# Reading a minibinder interface on an NlpE OB domain

A loop tyrosine on the target is touched by two binder helices at once. The target is an NlpE C-terminal OB domain-containing protein from Vibrionaceae, and its site mixes aromatic rings with acidic side chains. The binder is an 81-residue minibinder that meets it through helices 3 and 5.

Target sequence: MLTTRSRIKTVSLLFTFLLSACSSEPYVGETETMEGVYTWGHEVHSFQPCNTDKYYWVEGQDSVLKPLIEEASKLQAEQEEPYQPIYVKIKAEIEPQVTTGFAADYDGAIKILAVQESHSSVPKQCKAPL

Starting binder: SEEELERELDRIFEEDPEAILELLDENPDVFGEEPDILKSNVKFYIRIIKRNPAAAHENKHIRIIRRTQIRIIARNLIAAQ

The two are predicted to dock like this:
Amino acid sequence: MLTTRSRIKTVSLLFTFLLSACSSEPYVGETETMEGVYTWGHEVHSFQPCNTDKYYWVEGQDSVLKPLIEEASKLQAEQEEPYQPIYVKIKAEIEPQVTTGFAADYDGAIKILAVQESHSSVPKQCKAPL
Amino acid sequence: SEEELERELDRIFEEDPEAILELLDENPDVFGEEPDILKSNVKFYIRIIKRNPAAAHENKHIRIIRRTQIRIIARNLIAAQ
């Protein structure tokens, strides 16, 4: 009577702990909703997730990326400065790291599937480490 | 080689980035389609060095952007040969 109920609760707690640990890192092919800082410029196309030091090379269909590129181009013209940050919330797919071209300098690659939110003001809760 | 040229450009970016602007100005035919964009990008880097020298060395994104500029300039110089 007592030992059977106690063992079931113990196994449930251990199972919950293991599942939490296993889900901490994204992997190639995973689709995720992410927020971070988008930067576009001459041969620079990067996404930095909030609170990370990781920079991903950005890919995507032209129709998805066009509004971001247009926003970046407008900010560059207004500020007279390249590489102006844009805060984005996106649906993205983790891609294999690209080992050739300019993308090879990045920590990995993502494909942006949809842009859910974008604006030039980066929220305080989306701070880069250091 | 391209790698040797990139190393030399990297040294110049570190020691005298204004010399890169002079290279771009003095060789418009080499950089034909891109000279104003490249100059703007080098000026951006120079402004960062002046405002926040620590960021120029420690910020990973700034290092990636610098490396991109070096690779573009090296590619153009090699293509002109």
């Amino acid at each position: 009577m007592l030992t059977t109920r106690s063992r079931i609760k113990t196994v449930s707690l251990l199972f919950t702990f293991l599942l939490s640990a296993c889900s901490s890192e994204p992997y190639v092919g995973e689709t995720e909703t992410m927020e971070g800082v988008y930067t576009w410029g001459h041969e620079v196309h990067s996404f930095q997730p909030c609170n990370t030091d990781k920079y991903y090379w950005v890919e995507g269909q032209d129709s998805v990326l066009k509004p971001l590129i247009e926003e970046a181009s407008k900010l560059q013209a207004e500020q007279e400065e390249p590489y102006q940050p844009i805060y984005v919330k996106i649906k993205a797919e983790i891609e294999p790291q690209v080992t050739t071209g300019f993308a090879a300098d990045y920590d990995g690659a993502i494909k942006i599937l949809a842009v859910q939110e974008s604006h030039s003001s980066v929220p305080k809760q989306c701070k880069a480490p250091l | 080689s391209e790698e040797e040229l990139e190393r030399e450009l990297d040294r110049i970016f570190e020691e005298d980035p204004e010399a890169i602007l002079e290279l771009l100005d003095e060789n418009p035919d080499v950089f034909g389609e891109e000279p104003d964009i490249l100059k703007s990008n080098v000026k951006f880097y120079i402004r960062i060095i002046k405002r926040n020298p620590a960021a120029a060395h420690e910020n990973k994104h700034i290092r990636i952007i610098r490396r991109t500029q070096i690779r573009i300039i090296a590619r153009n110089l090699i293509a002109a040969q």

Every structure and outcome here is computed, with nothing measured in a laboratory. All mutations are in the binder, and each mutant is compared with the template, meaning the best design so far.

## Glu34Thr/Arg67Glu/Arg75Lys

Glu34 in helix 3 rests against target His42. In helix 5, Arg67 forms a salt bridge with target Asp105, and Arg75 grazes target Phe102. Do these mutations improve binding?

Prediction: No, they make it far worse. Thr34 keeps its contact, Glu67 hardly reaches Asp105, and Lys75 has no stable partner. Replacing a salt bridge with like charges is a plausible cause, though it is not tested alone.

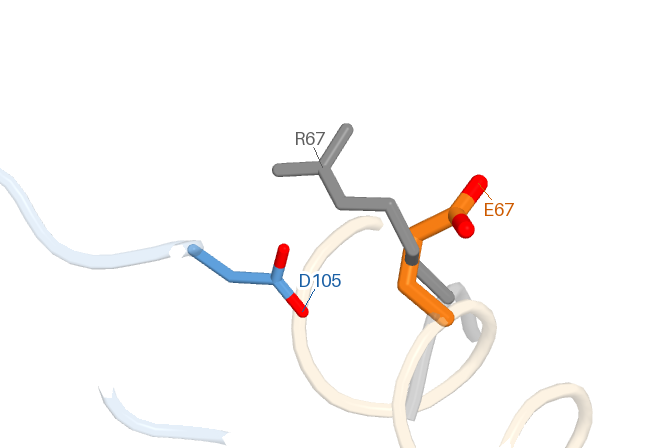
Arg67Glu beside target Asp105, with the old side chain gray, the new one orange and target residues blue. Only one of the repeated predictions is pictured each time, with dashes for its possible hydrogen bonds; the text follows the consensus of the predictions, so the two can differ.

## Asn41Leu/Ile64Leu/Ile65Leu

Asn41 in helix 3 hydrogen-bonds to target Tyr83, the loop tyrosine. In helix 5, Ile64 touches target Tyr55 and Tyr106, and Ile65 touches target Val44 and Tyr83. Would three leucines strengthen the grip?

Prediction: No, they weaken it greatly. Leu41 meets target His42, Pro82 and Tyr83 without the hydrogen bond. The other leucines keep their neighbours, and Leu64 adds target Asp105. Altered side-chain shapes may fit less well, but no single mutation can be blamed.

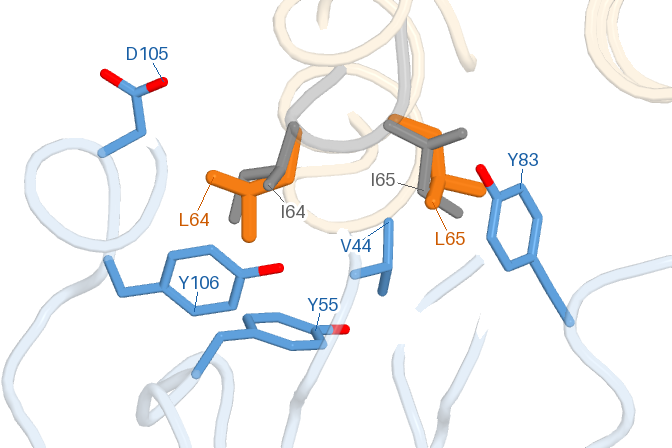
Ile64Leu and Ile65Leu among target Val44, Tyr55, Tyr83, Asp105 and Tyr106.

## Glu34Thr/Asn59Tyr/Arg75Leu

Glu34 touches target His42, loop residue Asn59 has no stable partner, and Arg75 grazes target Phe102. Do these mutations impair binding?

Prediction: No, binding is left intact. Thr34 and Leu75 behave like their predecessors. Tyr59 and its binder neighbours gain contact with target Leu130, while binder Lys60 loses its hydrogen bond to target Asp53, so gains and losses may cancel.

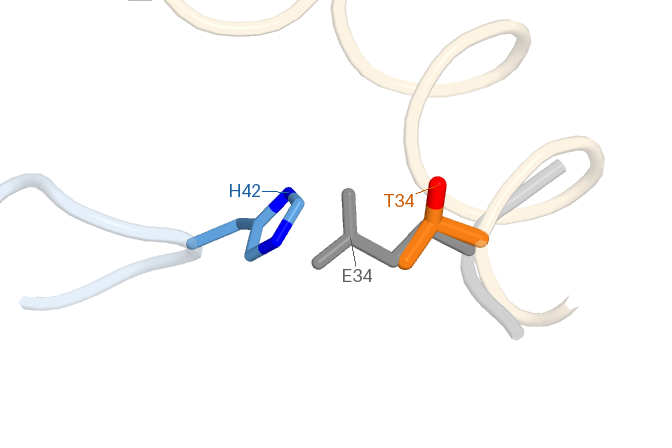
Glu34Thr beside target His42.

## Ile37Trp/Asn41Ile/Arg51Asn

Along helix 3, Ile37 leans on target His42, Asn41 hydrogen-bonds to target Tyr83, and Arg51 makes no lasting contact. Does this combination improve binding?

Prediction: No, it makes binding worse. Trp37 still meets His42, and Ile41 lies against target Pro82 and Tyr83 without the bond. Binder Thr68 and Ile72 also lose some packing, which suggests that the new shapes disturb helix 5.

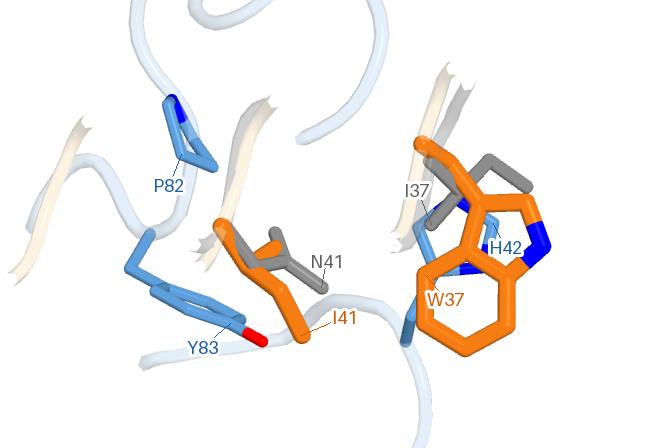
Asn41Ile and Ile37Trp with target His42, Pro82 and Tyr83.

## Glu34Leu/Leu38Met/Gln69His

Glu34 and Leu38 in helix 3 both touch target His42, while Gln69 in helix 5 hydrogen-bonds to target Tyr83. Would these replacements strengthen the grip?

Prediction: No, they weaken it greatly. The mutant cannot be placed reliably on the target, so there are no trustworthy contacts to explain the loss.

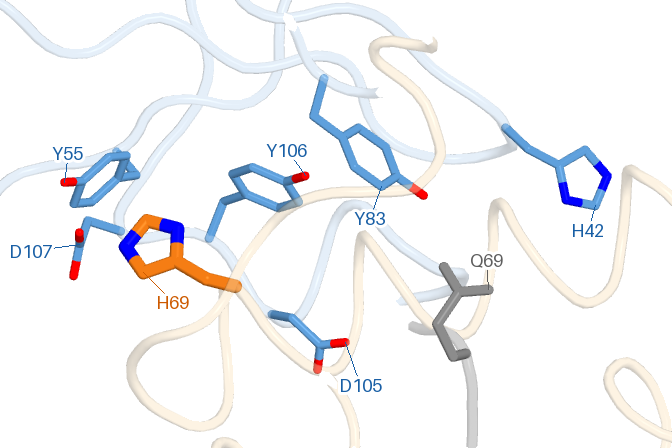
Gln69His, laid onto the template's pose, with target His42, Tyr55, Tyr83, Asp105, Tyr106 and Asp107.

## Arg47Glu

Arg47 in helix 3 forms a salt bridge with target Glu81. Does reversing its charge impair binding?

Prediction: No, binding is left intact. Glu47 has no lasting contact with the target. The bridge probably contributes little, as is common when water competes for charged groups.

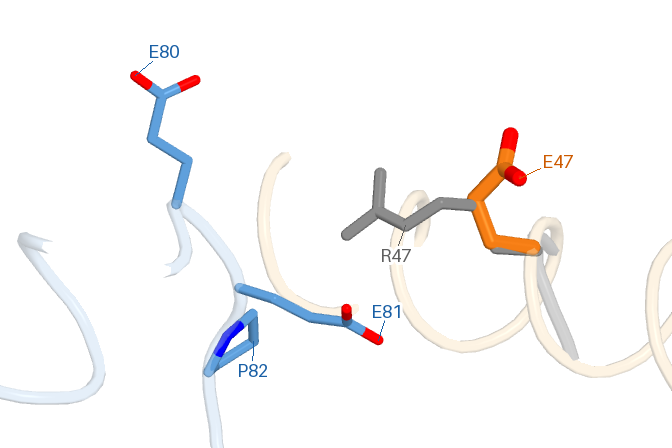
Arg47Glu near target Glu80, Glu81 and Pro82.

## His61Phe

His61 in helix 5 sits against target Thr39 and Tyr55 and hydrogen-bonds to target Ser46. Does phenylalanine improve binding?

Prediction: Yes. Phe61 gives up the hydrogen bond, keeps the packing, and adds target Val44, Tyr83, Pro129 and Leu130. Binder Phe44 also reaches Leu130, and binder Asn59 bonds to the Pro129 backbone. A nonpolar ring seems to suit this largely hydrophobic patch better than a polar imidazole. This mutant becomes the template.

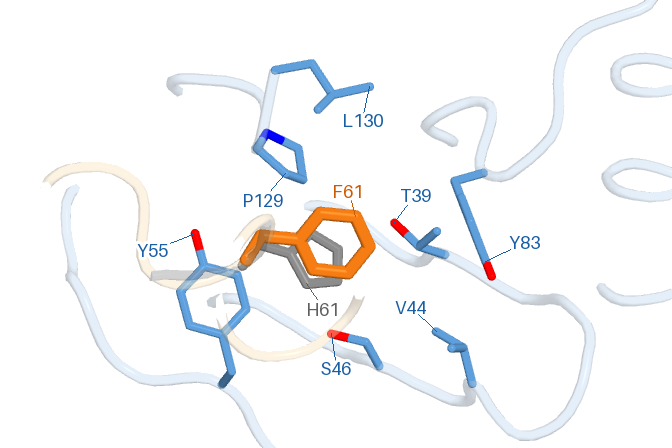
His61Phe among target Thr39, Val44, Ser46, Tyr55, Tyr83, Pro129 and Leu130.

## Lys60Arg

Lys60 in helix 5 touches target Tyr55, pairs with target Asp107 and hydrogen-bonds to the backbone of target Asp53. Would arginine strengthen the grip?

Prediction: No, binding stays roughly where it is. Arg60 keeps Tyr55 and the salt bridge but loses the backbone bond, which appears dispensable.

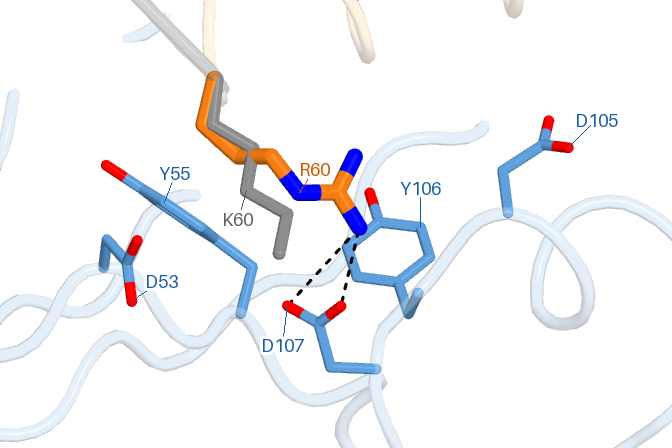
Lys60Arg with target Asp53, Tyr55 and Asp107.

## Asn41Pro/Phe61Trp/Ile72Thr

Asn41 bonds to target Tyr83, Phe61 occupies the patch around target Tyr55, and Ile72 in helix 5 touches target His42, Glu43 and Phe102. Do these mutations impair binding?

Prediction: No, binding is about the same. Pro41 touches Tyr83 without the bond, Trp61 gains target Ser46 but loses target Tyr83 and Leu130, and Thr72 only skims its neighbours. Proline usually strains a helix, and the contacts do not explain this tolerance.

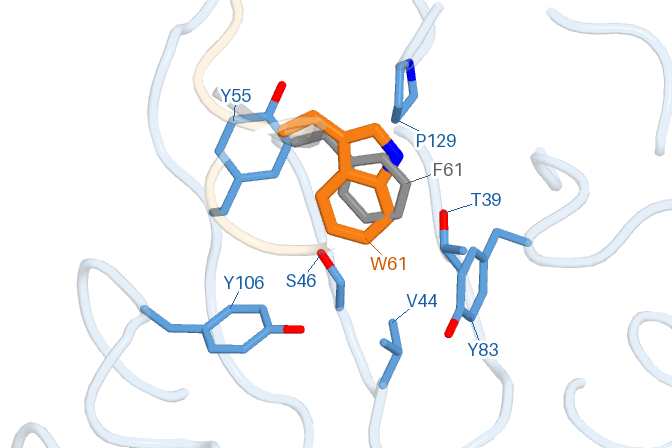
Phe61Trp among target Thr39, Val44, Ser46, Tyr55, Tyr83 and Pro129.

## Asn41Gln

Asn41 both touches and hydrogen-bonds to target Tyr83. Does a longer amide improve binding?

Prediction: No, it is roughly neutral. Gln41 bonds to the backbone of target His42 instead and rests on target Pro82 and Tyr83, apparently an even exchange.

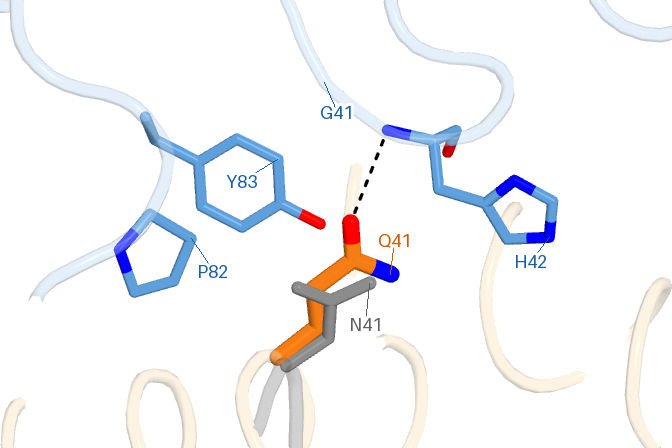
Asn41Gln with target Gly41, His42, Pro82 and Tyr83.

## Ile37Asp/Phe44Trp/Arg47Lys

In helix 3, Ile37 touches target His42, Phe44 lies across target Glu81, Pro82, Tyr83 and Leu130, and Arg47 pairs with Glu81. Would this set strengthen the grip?

Prediction: No, binding hardly moves. Each new residue keeps the old partners, although binder Phe61 loses target Val44. Conserving the aromatic face at position 44 probably helps preserve the fit.

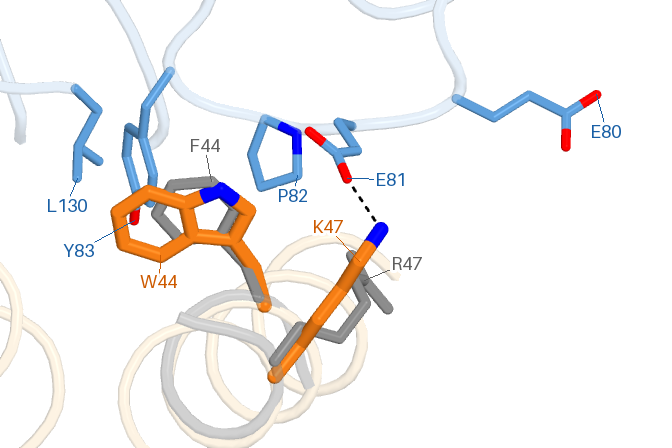
Phe44Trp and Arg47Lys with target Glu81, Pro82, Tyr83 and Leu130.

## Thr68Ala

Thr68 in helix 5 contacts target Glu43, Val44 and Phe102. Does trimming it to alanine impair binding?

Prediction: No, binding is left intact. Ala68 retains only Phe102, and binder Arg71 loses its bond to the backbone of target Gly101. The lost contacts seem to add little overall.

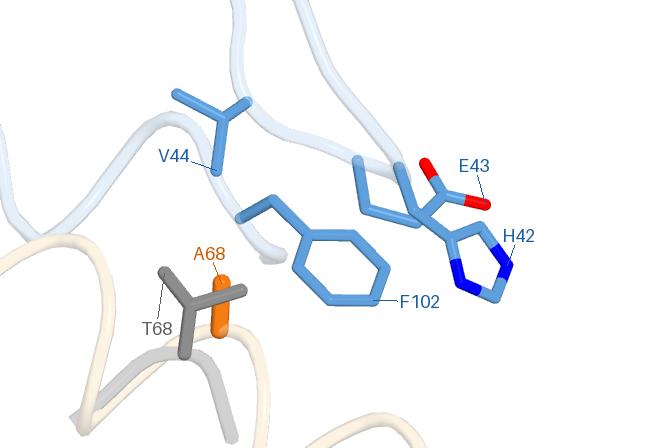
Thr68Ala with target His42, Glu43, Val44 and Phe102.

## Leu38Gln/Arg47Met/Ile64Leu

Leu38 touches target His42, Arg47 pairs with target Glu81, and Ile64 rests on target Tyr55 and Tyr106. Do these mutations improve binding?

Prediction: No, they are roughly neutral. Gln38 only brushes His42, Met47 touches Glu81 without a bridge, and Leu64 keeps both tyrosines and adds target Asp105. This hints that Ile64Leu alone does not account for the triple-leucine result, though the template differs.

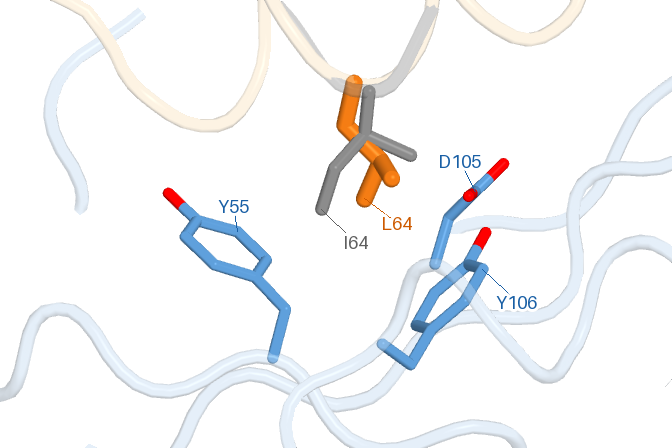
Ile64Leu with target Tyr55, Asp105 and Tyr106.

## Asn59Ala/Lys60Glu/Arg71Lys

Asn59 bonds to the backbone of target Pro129, and Lys60 engages target Asp53, Tyr55 and Asp107. Arg71 in helix 5 meets target Gly101 and Phe102 and pairs with target Asp105. Would these changes strengthen the grip?

Prediction: No, binding stays about level. Ala59 touches target Leu130, Glu60 keeps Tyr55 but faces the like charge of Asp107, and Lys71 reproduces the arginine's contacts. The salt bridge at position 60 therefore looks nonessential.

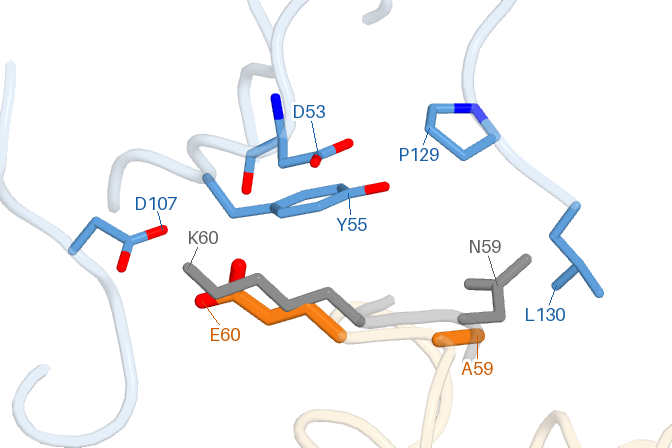
Lys60Glu and Asn59Ala with target Asp53, Tyr55, Asp107, Pro129 and Leu130.

## Arg47Lys/Thr68Leu/Ile72Asn

Arg47 pairs with target Glu81. Thr68 touches target Glu43, Val44 and Phe102, and Ile72 touches target His42, Glu43 and Phe102. Do these mutations impair binding?

Prediction: Yes, severely. Lys47 keeps the bridge, Leu68 loses Val44, and Asn72 trades its packing for a hydrogen bond to Glu43. Binder Glu34, Asn59 and Lys60 lose hydrogen bonds too. Since Lys47, Ala68 and Thr72 are tolerated elsewhere, extra bulk at 68, an amide at 72, or both are the likely causes.

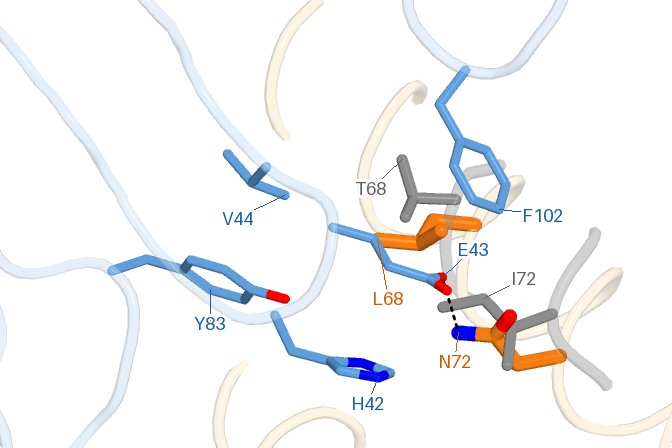
Thr68Leu and Ile72Asn with target His42, Glu43, Val44, Tyr83 and Phe102.

## Pro35Phe/Ser40Trp/Gln69Leu

In helix 3, Pro35 has no stable partner and Ser40 grazes target Pro82. In this template, Gln69 only brushes target Tyr83. Do these mutations improve binding?

Prediction: Yes. Trp40 spreads across target Gln76, Glu80, Glu81 and Pro82, while Phe35 and Leu69 gain no contacts. The broad indole ring is the likeliest contributor, but its effect is not isolated. All three mutations enter the template.

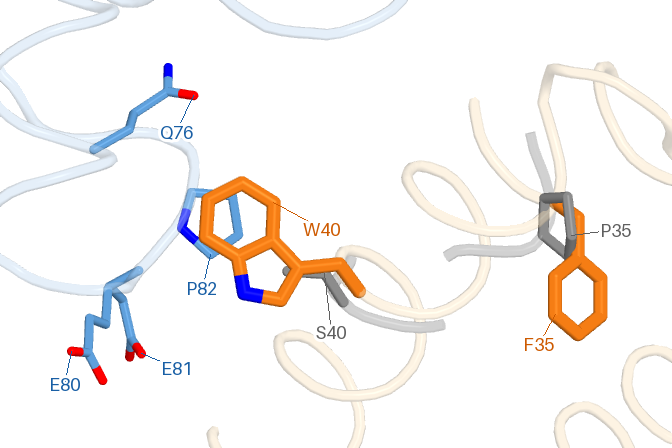
Ser40Trp and Pro35Phe with target Gln76, Glu80, Glu81 and Pro82.

## Phe44Tyr

Phe44 lies against target Glu81, Pro82 and Tyr83. Would adding a hydroxyl strengthen the grip?

Prediction: No, binding is essentially unchanged. Tyr44 touches the same residues, suggesting that the ring provides the contact and the hydroxyl adds little.

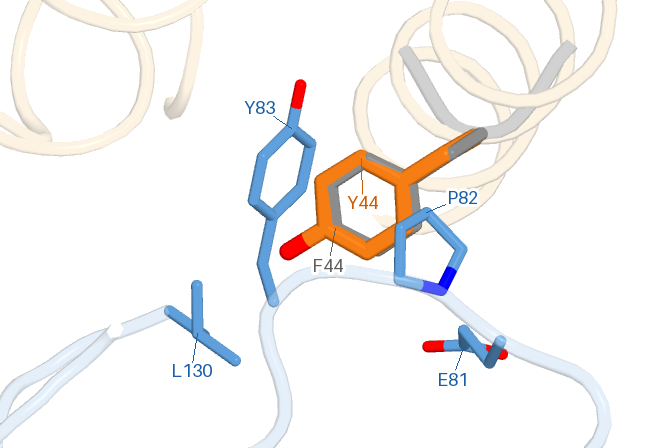
Phe44Tyr with target Glu81, Pro82, Tyr83 and Leu130.

## What this target wants from a binder

The best design carries Pro35Phe/Ser40Trp/His61Phe/Gln69Leu. It has a confidently modelled interface and is predicted to bind far better than the starting binder.

Final binder: SEEELERELDRIFEEDPEAILELLDENPDVFGEEFDILKWNVKFYIRIIKRNPAAAHENKFIRIIRRTLIRIIARNLIAAQ

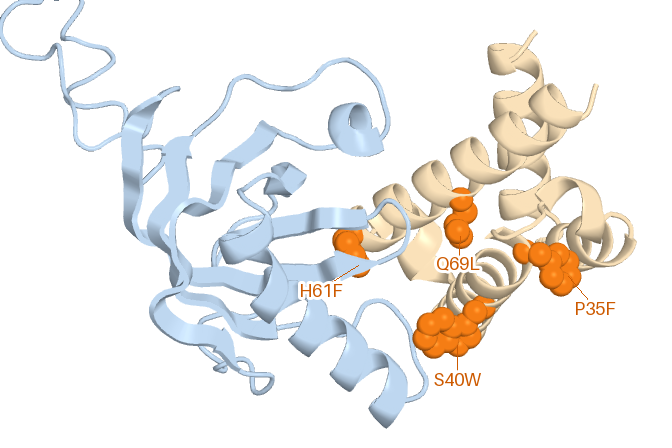
The final complex, with the target pale blue, the binder pale orange and side chains that differ from the start as orange spheres.

The predictions favor broad aromatic packing. The clearest case is phenylalanine at binder position 61, against target Thr39, Val44, Tyr55 and Tyr83. Tryptophan at 40, introduced together with Phe35 and Leu69, covers the region around target Pro82. Beside it, position 44 accepts phenylalanine, tyrosine or, in combination, tryptophan.

Around these rings, the favored designs keep aliphatic side chains at 64 and 65, an amide at 41 (though proline is tolerated in one combination), a small residue at 68 and isoleucine at 72. Positive charges at 67 and 71 face target Asp105, whereas the salt bridges from 47 and 60 appear optional.

The predictions disfavor combinations containing glutamate at 67, leucine or isoleucine at 41, leucine at 65, or leucine at 68 with asparagine at 72, as well as Glu34Leu/Leu38Met/Gln69His. Each warning comes from a mutant with several changes, so the individual causes remain uncertain.